# Side-chain swaps in a minibinder against a Myxococcia acyl carrier protein

The target was an acyl carrier protein from Myxococcia.

Target sequence: MSSTEELVPKVRAYVLSNFPVADPGAVTNSASLMELGIVDSTGLLEVFEWLRDEFSIEVADAEMVPDNFDSIASIAAYVGRKTAAG

Starting binder sequence: HSSSSDAGAARRRALRKEFAWYKMIHDLRGLKLVRAIQRYRRARRNGDSDDDVERAFDDIIESAVSLVRSPFDVIDVAEEMAEAEADADDN

Folding the sequences together gives this model.
Amino acid sequence: MSSTEELVPKVRAYVLSNFPVADPGAVTNSASLMELGIVDSTGLLEVFEWLRDEFSIEVADAEMVPDNFDSIASIAAYVGRKTAAG
Amino acid sequence: HSSSSDAGAARRRALRKEFAWYKMIHDLRGLKLVRAIQRYRRARRNGDSDDDVERAFDDIIESAVSLVRSPFDVIDVAEEMAEAEADADDN
Repeated sequence: MSSTEELVPKVRAYVLSNFPVADPGAVTNSASLMELGIVDSTGLLEVFEWLRDEFSIEVADAEMVPDNFDSIASIAAYVGRKTAAG
Repeated sequence: HSSSSDAGAARRRALRKEFAWYKMIHDLRGLKLVRAIQRYRRARRNGDSDDDVERAFDDIIESAVSLVRSPFDVIDVAEEMAEAEADADDN
């Protein structure tokens, strides 16, 4: 069972490994991935597919809001909520 | 000085971010539809089972509905932005 603390490093590793990051130091856990220019529509679709593959999560239309996905911390918190809900 | 608040400026910044977000989601939903159509066409070419082909087609419909709904989200935020701009005085 993953906690949010365990999820943050996993999400961070995924973001840094799969997206072009010019300055990893600028990618704090709370930084906006969209404003940093790291994630675009194609990239976000890849994130949703990763969540499906890695965590068996289906992202509903109503859940596609910035509070859920615009930072590493937000994604980790979202995954924690979805995996706990079962 | 107007009676506008710093909360108004913060709200307008948040709405601009949300607008950019929903434009990005609109583009994402378009990509999902294209990929759903490609998967359906591959399932047809590969001779996949009738059930698998039907499921792939249902994904097209679901993606199309999602895409059609996207402008409503964008419009909702745009209308909130217009209201926030109309309420705005000098900070």

All structures and binding effects here were predicted from computer models of the interface, and none were measured.

## 1. M24Q, L28W, R35K and S66G

Swapping M24Q, L28W, R35K and S66G into the starting binder, the first template, made the modelled interaction much weaker. In the template, M24 lay against target M34, D40 and S41, while L28 nestled among target S41, L44, L45 and F48. Binder R35 touched target L45 and formed a salt bridge with E49, and binder S66 hydrogen-bonded to target D61. The variant could not be placed reliably on the target, so its contacts were unknown and no single swap could be blamed.

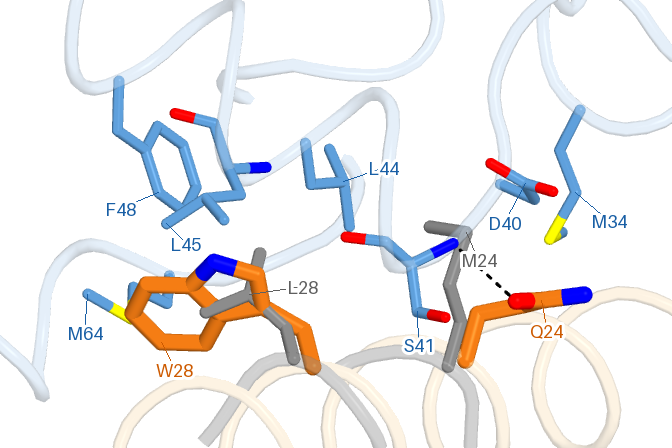
Binder swaps L28W and M24Q near target M34, S41, L44, L45 and F48, with old side chains in gray, new ones in orange and target residues in blue. The close-ups each come from a single predicted structure, whose polar contacts are dashed; the text follows the consensus of the predictions, so the two can differ.

## 2. L28W

On its own, L28W was strongly disfavored by the calculation. The leucine, on the binder's first helix, had fitted a mostly hydrophobic patch formed by target S41, L44, L45 and F48, and with tryptophan there was no trustworthy binding arrangement. The indole was probably too bulky for the site. This swap could have been enough to sink the previous variant, though that did not clear the other three.

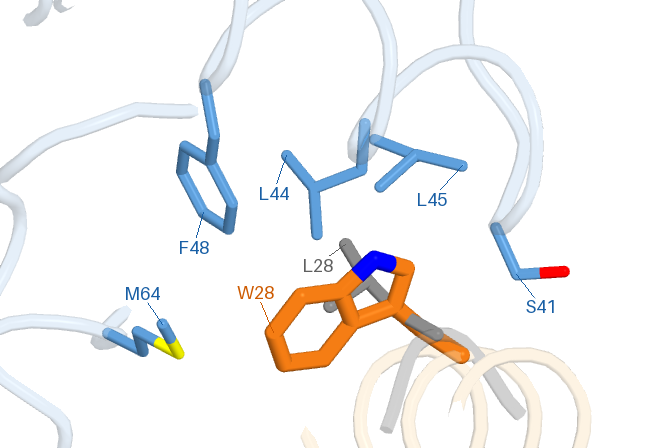
Binder L28W beside target S41, L44, L45, F48 and M64.

## 3. D6A, I37R, D59N and S66G

The variant carrying D6A, I37R, D59N and S66G ranked lower than the template. Binder positions 6, 37 and 59 had no lasting contact with the target before or after. S66, on the second helix, lost its hydrogen bond to target D61 on becoming glycine, which has no hydroxyl and also tends to destabilize helices. That made S66G a plausible cause, but the other swaps could have affected the binder's fold or charge.

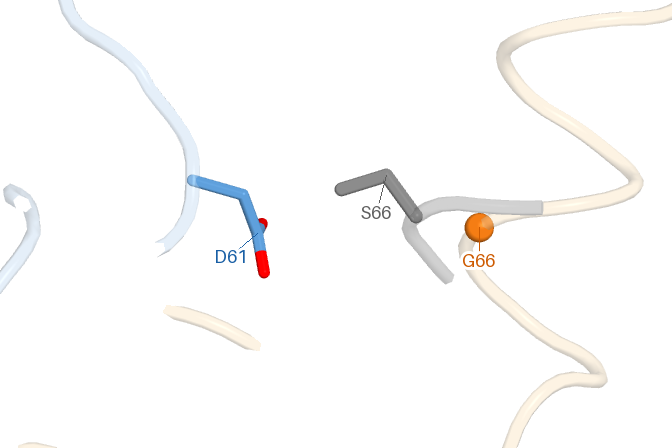
Binder S66G and target D61.

## 4. W21E, Y22W, I25M and L28F

Together, W21E, Y22W, I25M and L28F were predicted to diminish binding sharply. Binder W21 had the broadest footprint in the interface, touching target M34, L44, M64, V65, P66, F69 and D70 and hydrogen-bonding to the M64 backbone. Binder Y22 only grazed target M64 and V65, and I25 rested on M64.

The variant gave no dependable complex. A carboxylate in the largely nonpolar tryptophan site seemed a likely problem, as did another aromatic ring in place of L28, but their effects could not be separated.

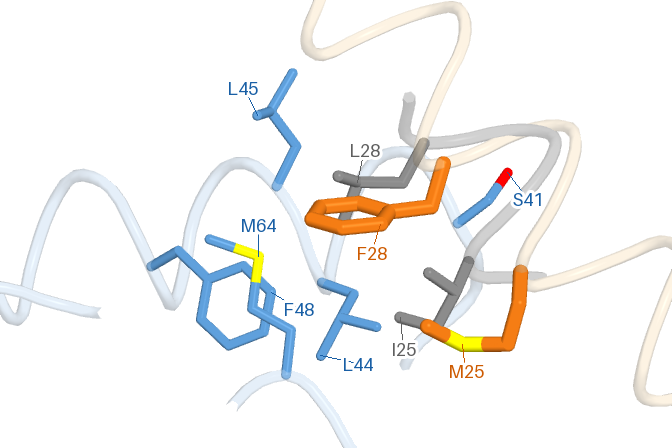
Binder L28F and I25M near target S41, L44, L45, F48 and M64.

## 5. K17R, D27A, L28I and S66E

The modelled interaction became far weaker with K17R, D27A, L28I and S66E. Binder K17 had leaned on target M34 and paired with D70, while binder D27 only brushed target S41. The variant's position on the target was too uncertain to read new contacts. Isoleucine branches closer to the backbone than leucine and may have fitted the L28 patch poorly. S66E also put a negative charge where serine had bonded to the acidic target D61.

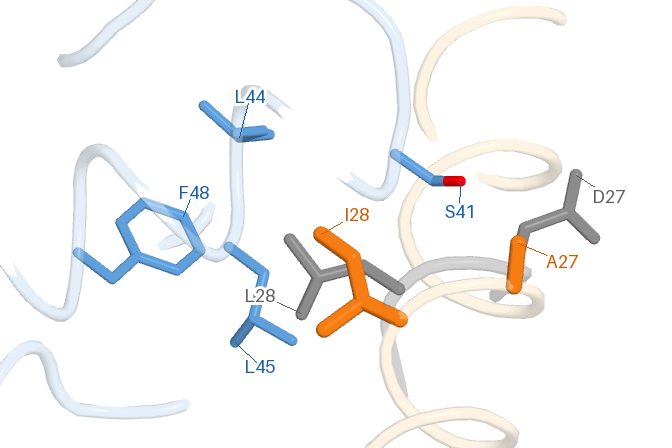
Binder L28I and D27A with target S41, L44, L45 and F48.

## 6. D27K, R29D, R42D and S66D

The set D27K, R29D, R42D and S66D was predicted to be highly deleterious. Binder R29 had formed both a salt bridge and a backbone hydrogen bond with target D61, which was also the partner of S66. Binder D27 was marginal to the interface, and R42 made no steady contact. No reliable complex emerged. Replacing both partners of D61 with aspartates probably turned attraction into repulsion, although neither swap was tested alone.

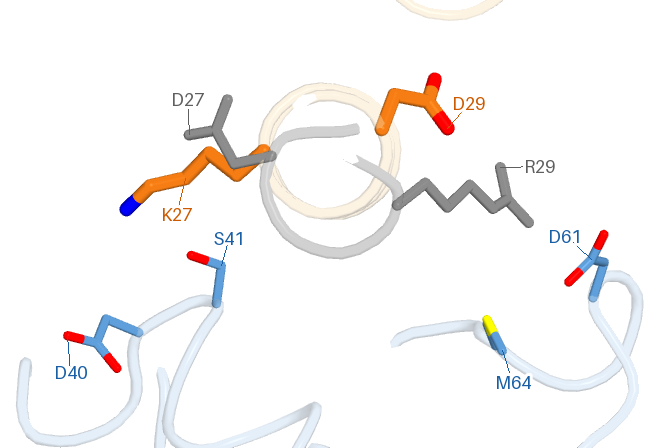
Binder D27K and R29D near target D40, S41, D61 and M64.

## 7. K17Y

The single swap K17Y made the modelled interaction stronger. Lysine had contacted target M34 and formed a salt bridge with D70. Tyrosine kept the M34 contact, added E35 and P66, and hydrogen-bonded to D70. The ring apparently covered more of the target while retaining a polar link to the aspartate, enough to outweigh the lost charge pair. This variant became the template.

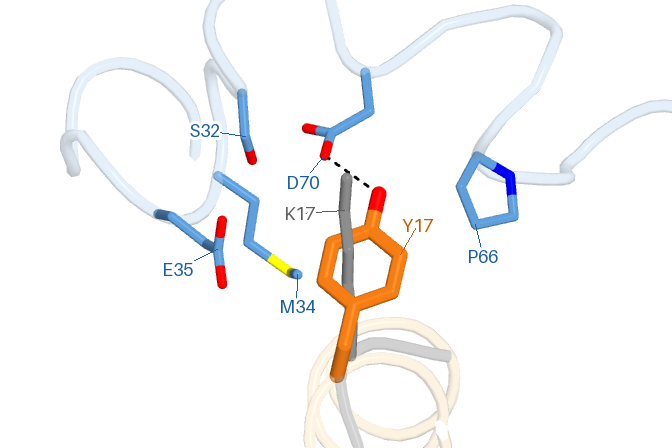
Binder K17Y among target S32, M34, E35, P66 and D70.

## 8. L31H

L31H was predicted to be neutral. Binder L31 lay against target S41 and T42, and histidine kept those contacts while hydrogen-bonding to both residues. Polar groups pay a price for shedding water, which may have offset the new bonds. The template kept leucine.

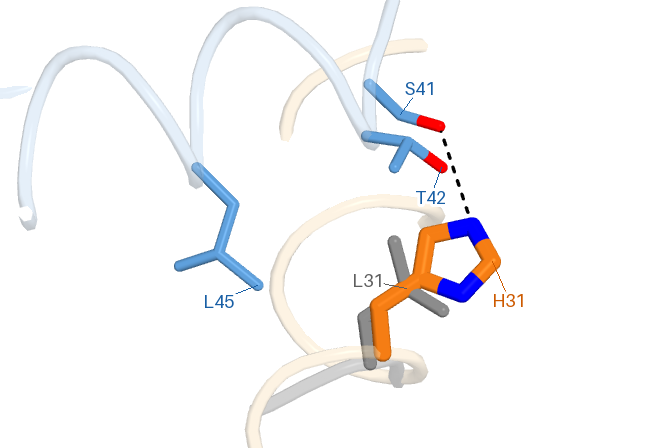
Binder L31H next to target S41, T42 and L45.

## 9. R29K

With R29K, the design ranked higher. In the current template, binder R29 formed a salt bridge with target D61, and lysine did the same. The contacts therefore did not explain the gain, though the slimmer lysine may have fitted more easily. The swap was carried forward alongside K17Y.

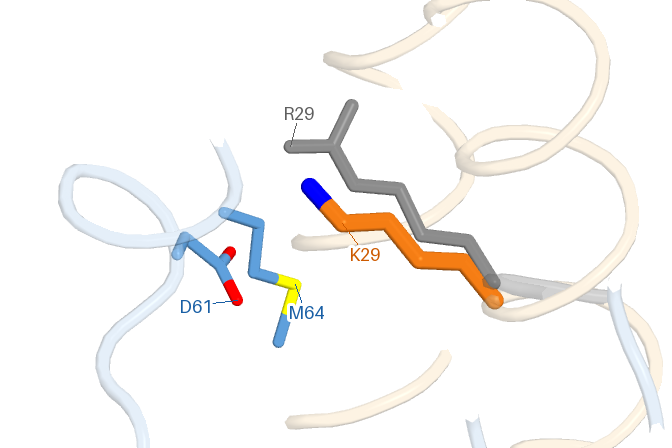
Binder R29K with target D61 and M64.

## 10. A20D, K32M, P71A and A82R

Combining A20D, K32M, P71A and A82R was predicted to boost binding. Binder position 20 touched target M34 both before and after, and position 32 likewise stayed against target L45. Positions 71 and 82, on the binder's second helix, remained out of steady contact. Elsewhere, binder K29 gained a contact with target M64, and binder L31 gained one with L45.

Methionine is a more natural neighbor for leucine than a charged lysine, and removing a proline could have altered the second helix. Either might have helped, but no swap could be credited individually. All four entered the template.

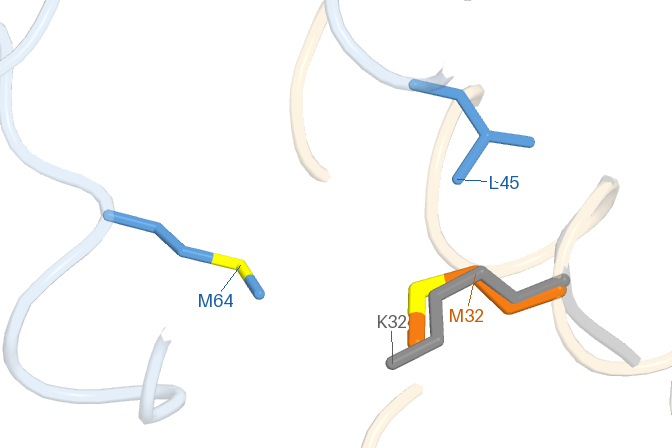
Binder K32M near target L45 and M64.

## 11. S3G

S3G left the design's ranking about the same. Neither serine nor glycine at this spot near the binder's N terminus made steady contact with the target. Binder Y17 lost a packing contact with target D70, without an evident cost. The swap was not kept.

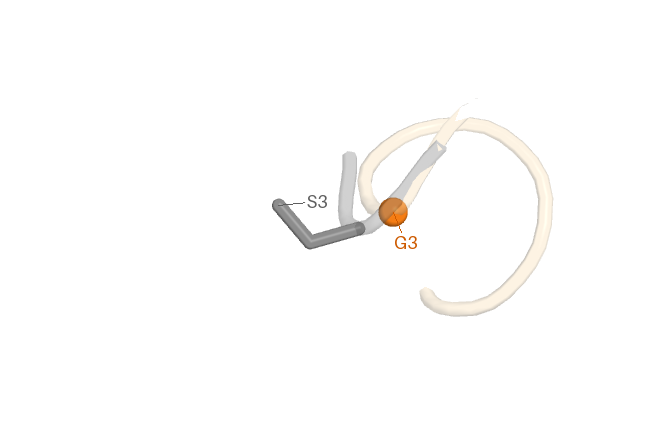
Binder S3G, with no target residue close enough to be drawn.

## 12. D27E

The calculation was essentially indifferent to D27E. Aspartate and glutamate both just skimmed target S41, so the extra methylene found no new partner. Binder I25 lost its contact with target M64 in this model, but predicted binding hardly moved. D27 stayed in the template.

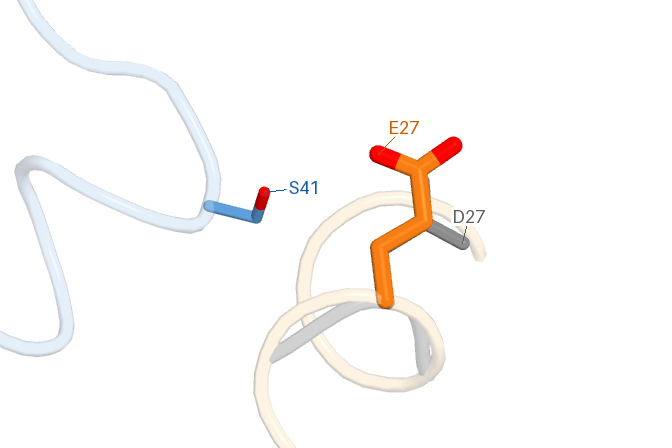
Binder D27E beside target S41.

## 13. S63N

Predicted binding was little changed by S63N. Although binder position 63 lay roughly a helical turn from S66, neither serine nor asparagine engaged the target consistently. Exchanging one small polar residue for another there seemed to matter little, and the template stood.

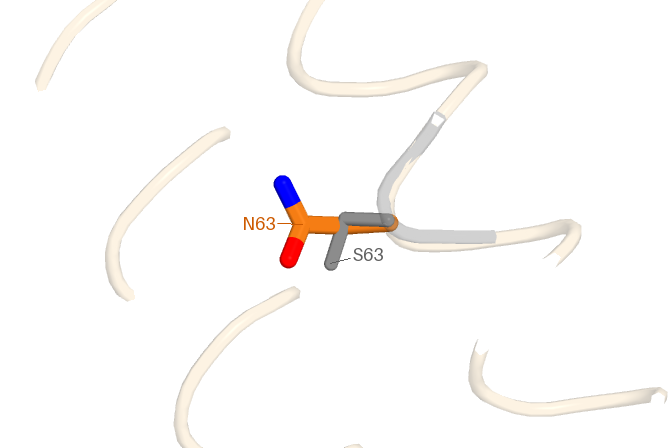
Binder S63N, with no target residue within drawing distance.

## 14. D6P

D6P came out about level with the template in the calculation. Binder position 6 made no stable target contact with either residue. Proline often disrupts helices, but it was probably tolerated here because it fell near the start of the first helix, well before the binding residues. It was not adopted.

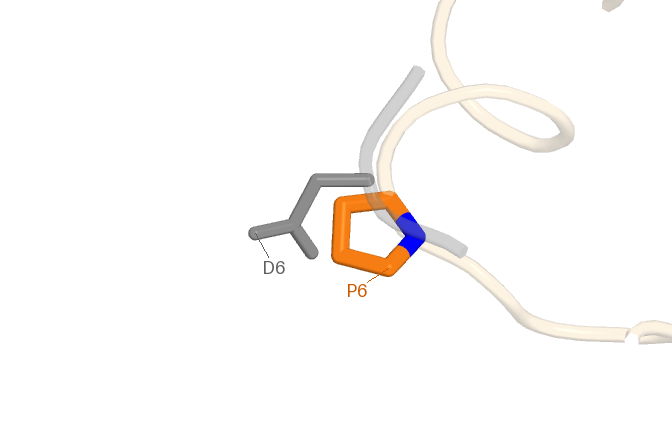
Binder D6P, with no target residue near enough to show.

## 15. W21F, Y22I, K29N and L31F

Introducing W21F, Y22I, K29N and L31F dropped the design far down the ranking. In the template, W21 filled its broad site and Y22 lightly touched target V65. Binder K29 engaged target D61 and M64, and L31 lay against target S41, T42 and L45.

The variant had no credible modelled placement. Phenylalanine is smaller than tryptophan and lacks the indole NH for bonding to the target M64 backbone, while asparagine cannot form a salt bridge with D61. Both were plausible losses, but neither was isolated.

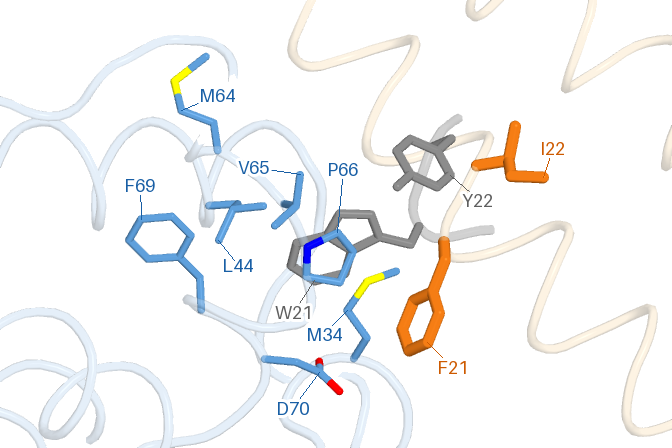
Binder W21F and Y22I near target M34, L44, M64, V65, P66, F69 and D70.

## 16. I25R

I25R was disfavored by the calculation. Both isoleucine and arginine contacted target M64, and the arginine gained no salt bridge despite having target D61 nearby. It probably brought an uncompensated charge into a spot better suited to a compact hydrophobe. The template retained I25.

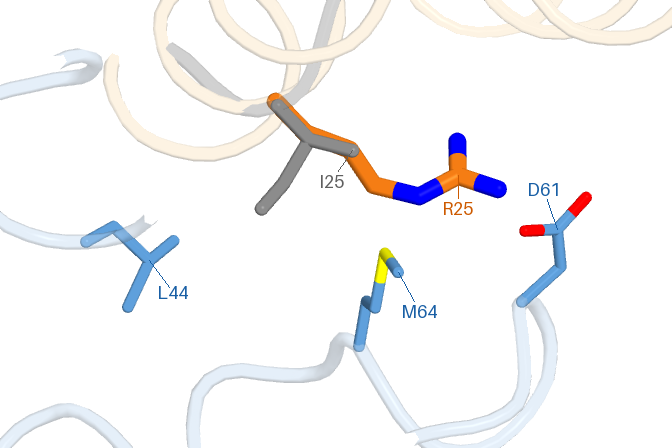
Binder I25R near target L44, D61 and M64.

## 17. M24H, I25L, L28V and S66E

A much weaker modelled interaction followed from M24H, I25L, L28V and S66E. These swaps changed the binder residues facing target M34, D40 and S41 (M24), M64 (I25), the patch around L44, L45 and F48 (L28), and D61 (S66). The resulting complex was too uncertain to interpret. Valine may have underfilled the leucine site and glutamate may have repelled D61, but the other two swaps could also have contributed.

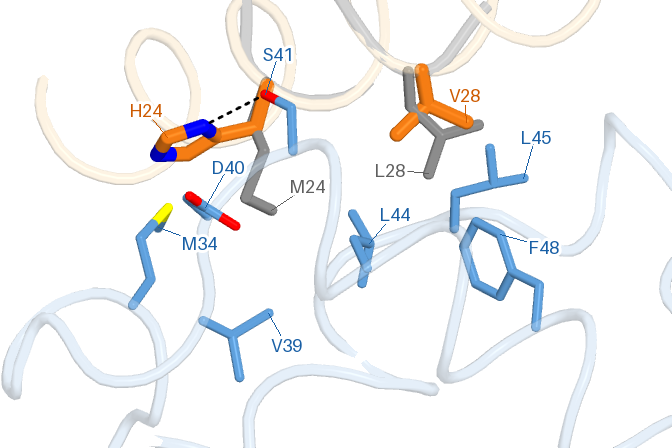
Binder L28V and M24H with target M34, D40, S41, L44, L45 and F48.

## The best design

The best design was variant 10, which differed from the start by K17Y, A20D, R29K, K32M, P71A and A82R. It ranked far higher than the starting binder, and its interface was predicted with confidence.

Final binder sequence: HSSSSDAGAARRRALRYEFDWYKMIHDLKGLMLVRAIQRYRRARRNGDSDDDVERAFDDIIESAVSLVRSAFDVIDVAEEMREAEADADDN

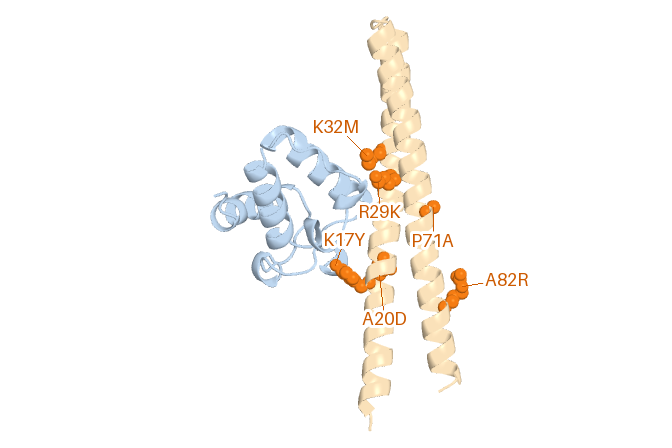
The whole final complex, with the target in pale blue, the binder in pale orange and side chains that differ from the start as orange spheres.

## What the predictions favored against this target

The predictions favored a hydrophobic stripe along the binder's first helix. W21 covered the target surface formed by M34, L44 and M64 through D70, with binder M24 and I25 alongside and L28 against target L44, L45 and F48. Every variant that replaced W21, M24 or L28 ranked far lower, although among these swaps only L28W was tested alone. Around this core, tyrosine was preferred to lysine at binder position 17, position 31 accepted leucine or histidine, and M32 sat against target L45 as part of a favored group of swaps.

The target's acidic residues were met by positive charges or hydrogen-bond donors: D61 by binder K29 and S66, E49 by R35, and D70 by Y17. Lysine ranked above arginine at position 29. The calculations argued against tryptophan at 28 and arginine at 25 and, less directly, against other replacements of W21, M24 or L28, losing the S66 hydroxyl, or putting acidic side chains opposite target D61. Single swaps at the peripheral binder positions 3, 6, 27 and 63 made little predicted difference.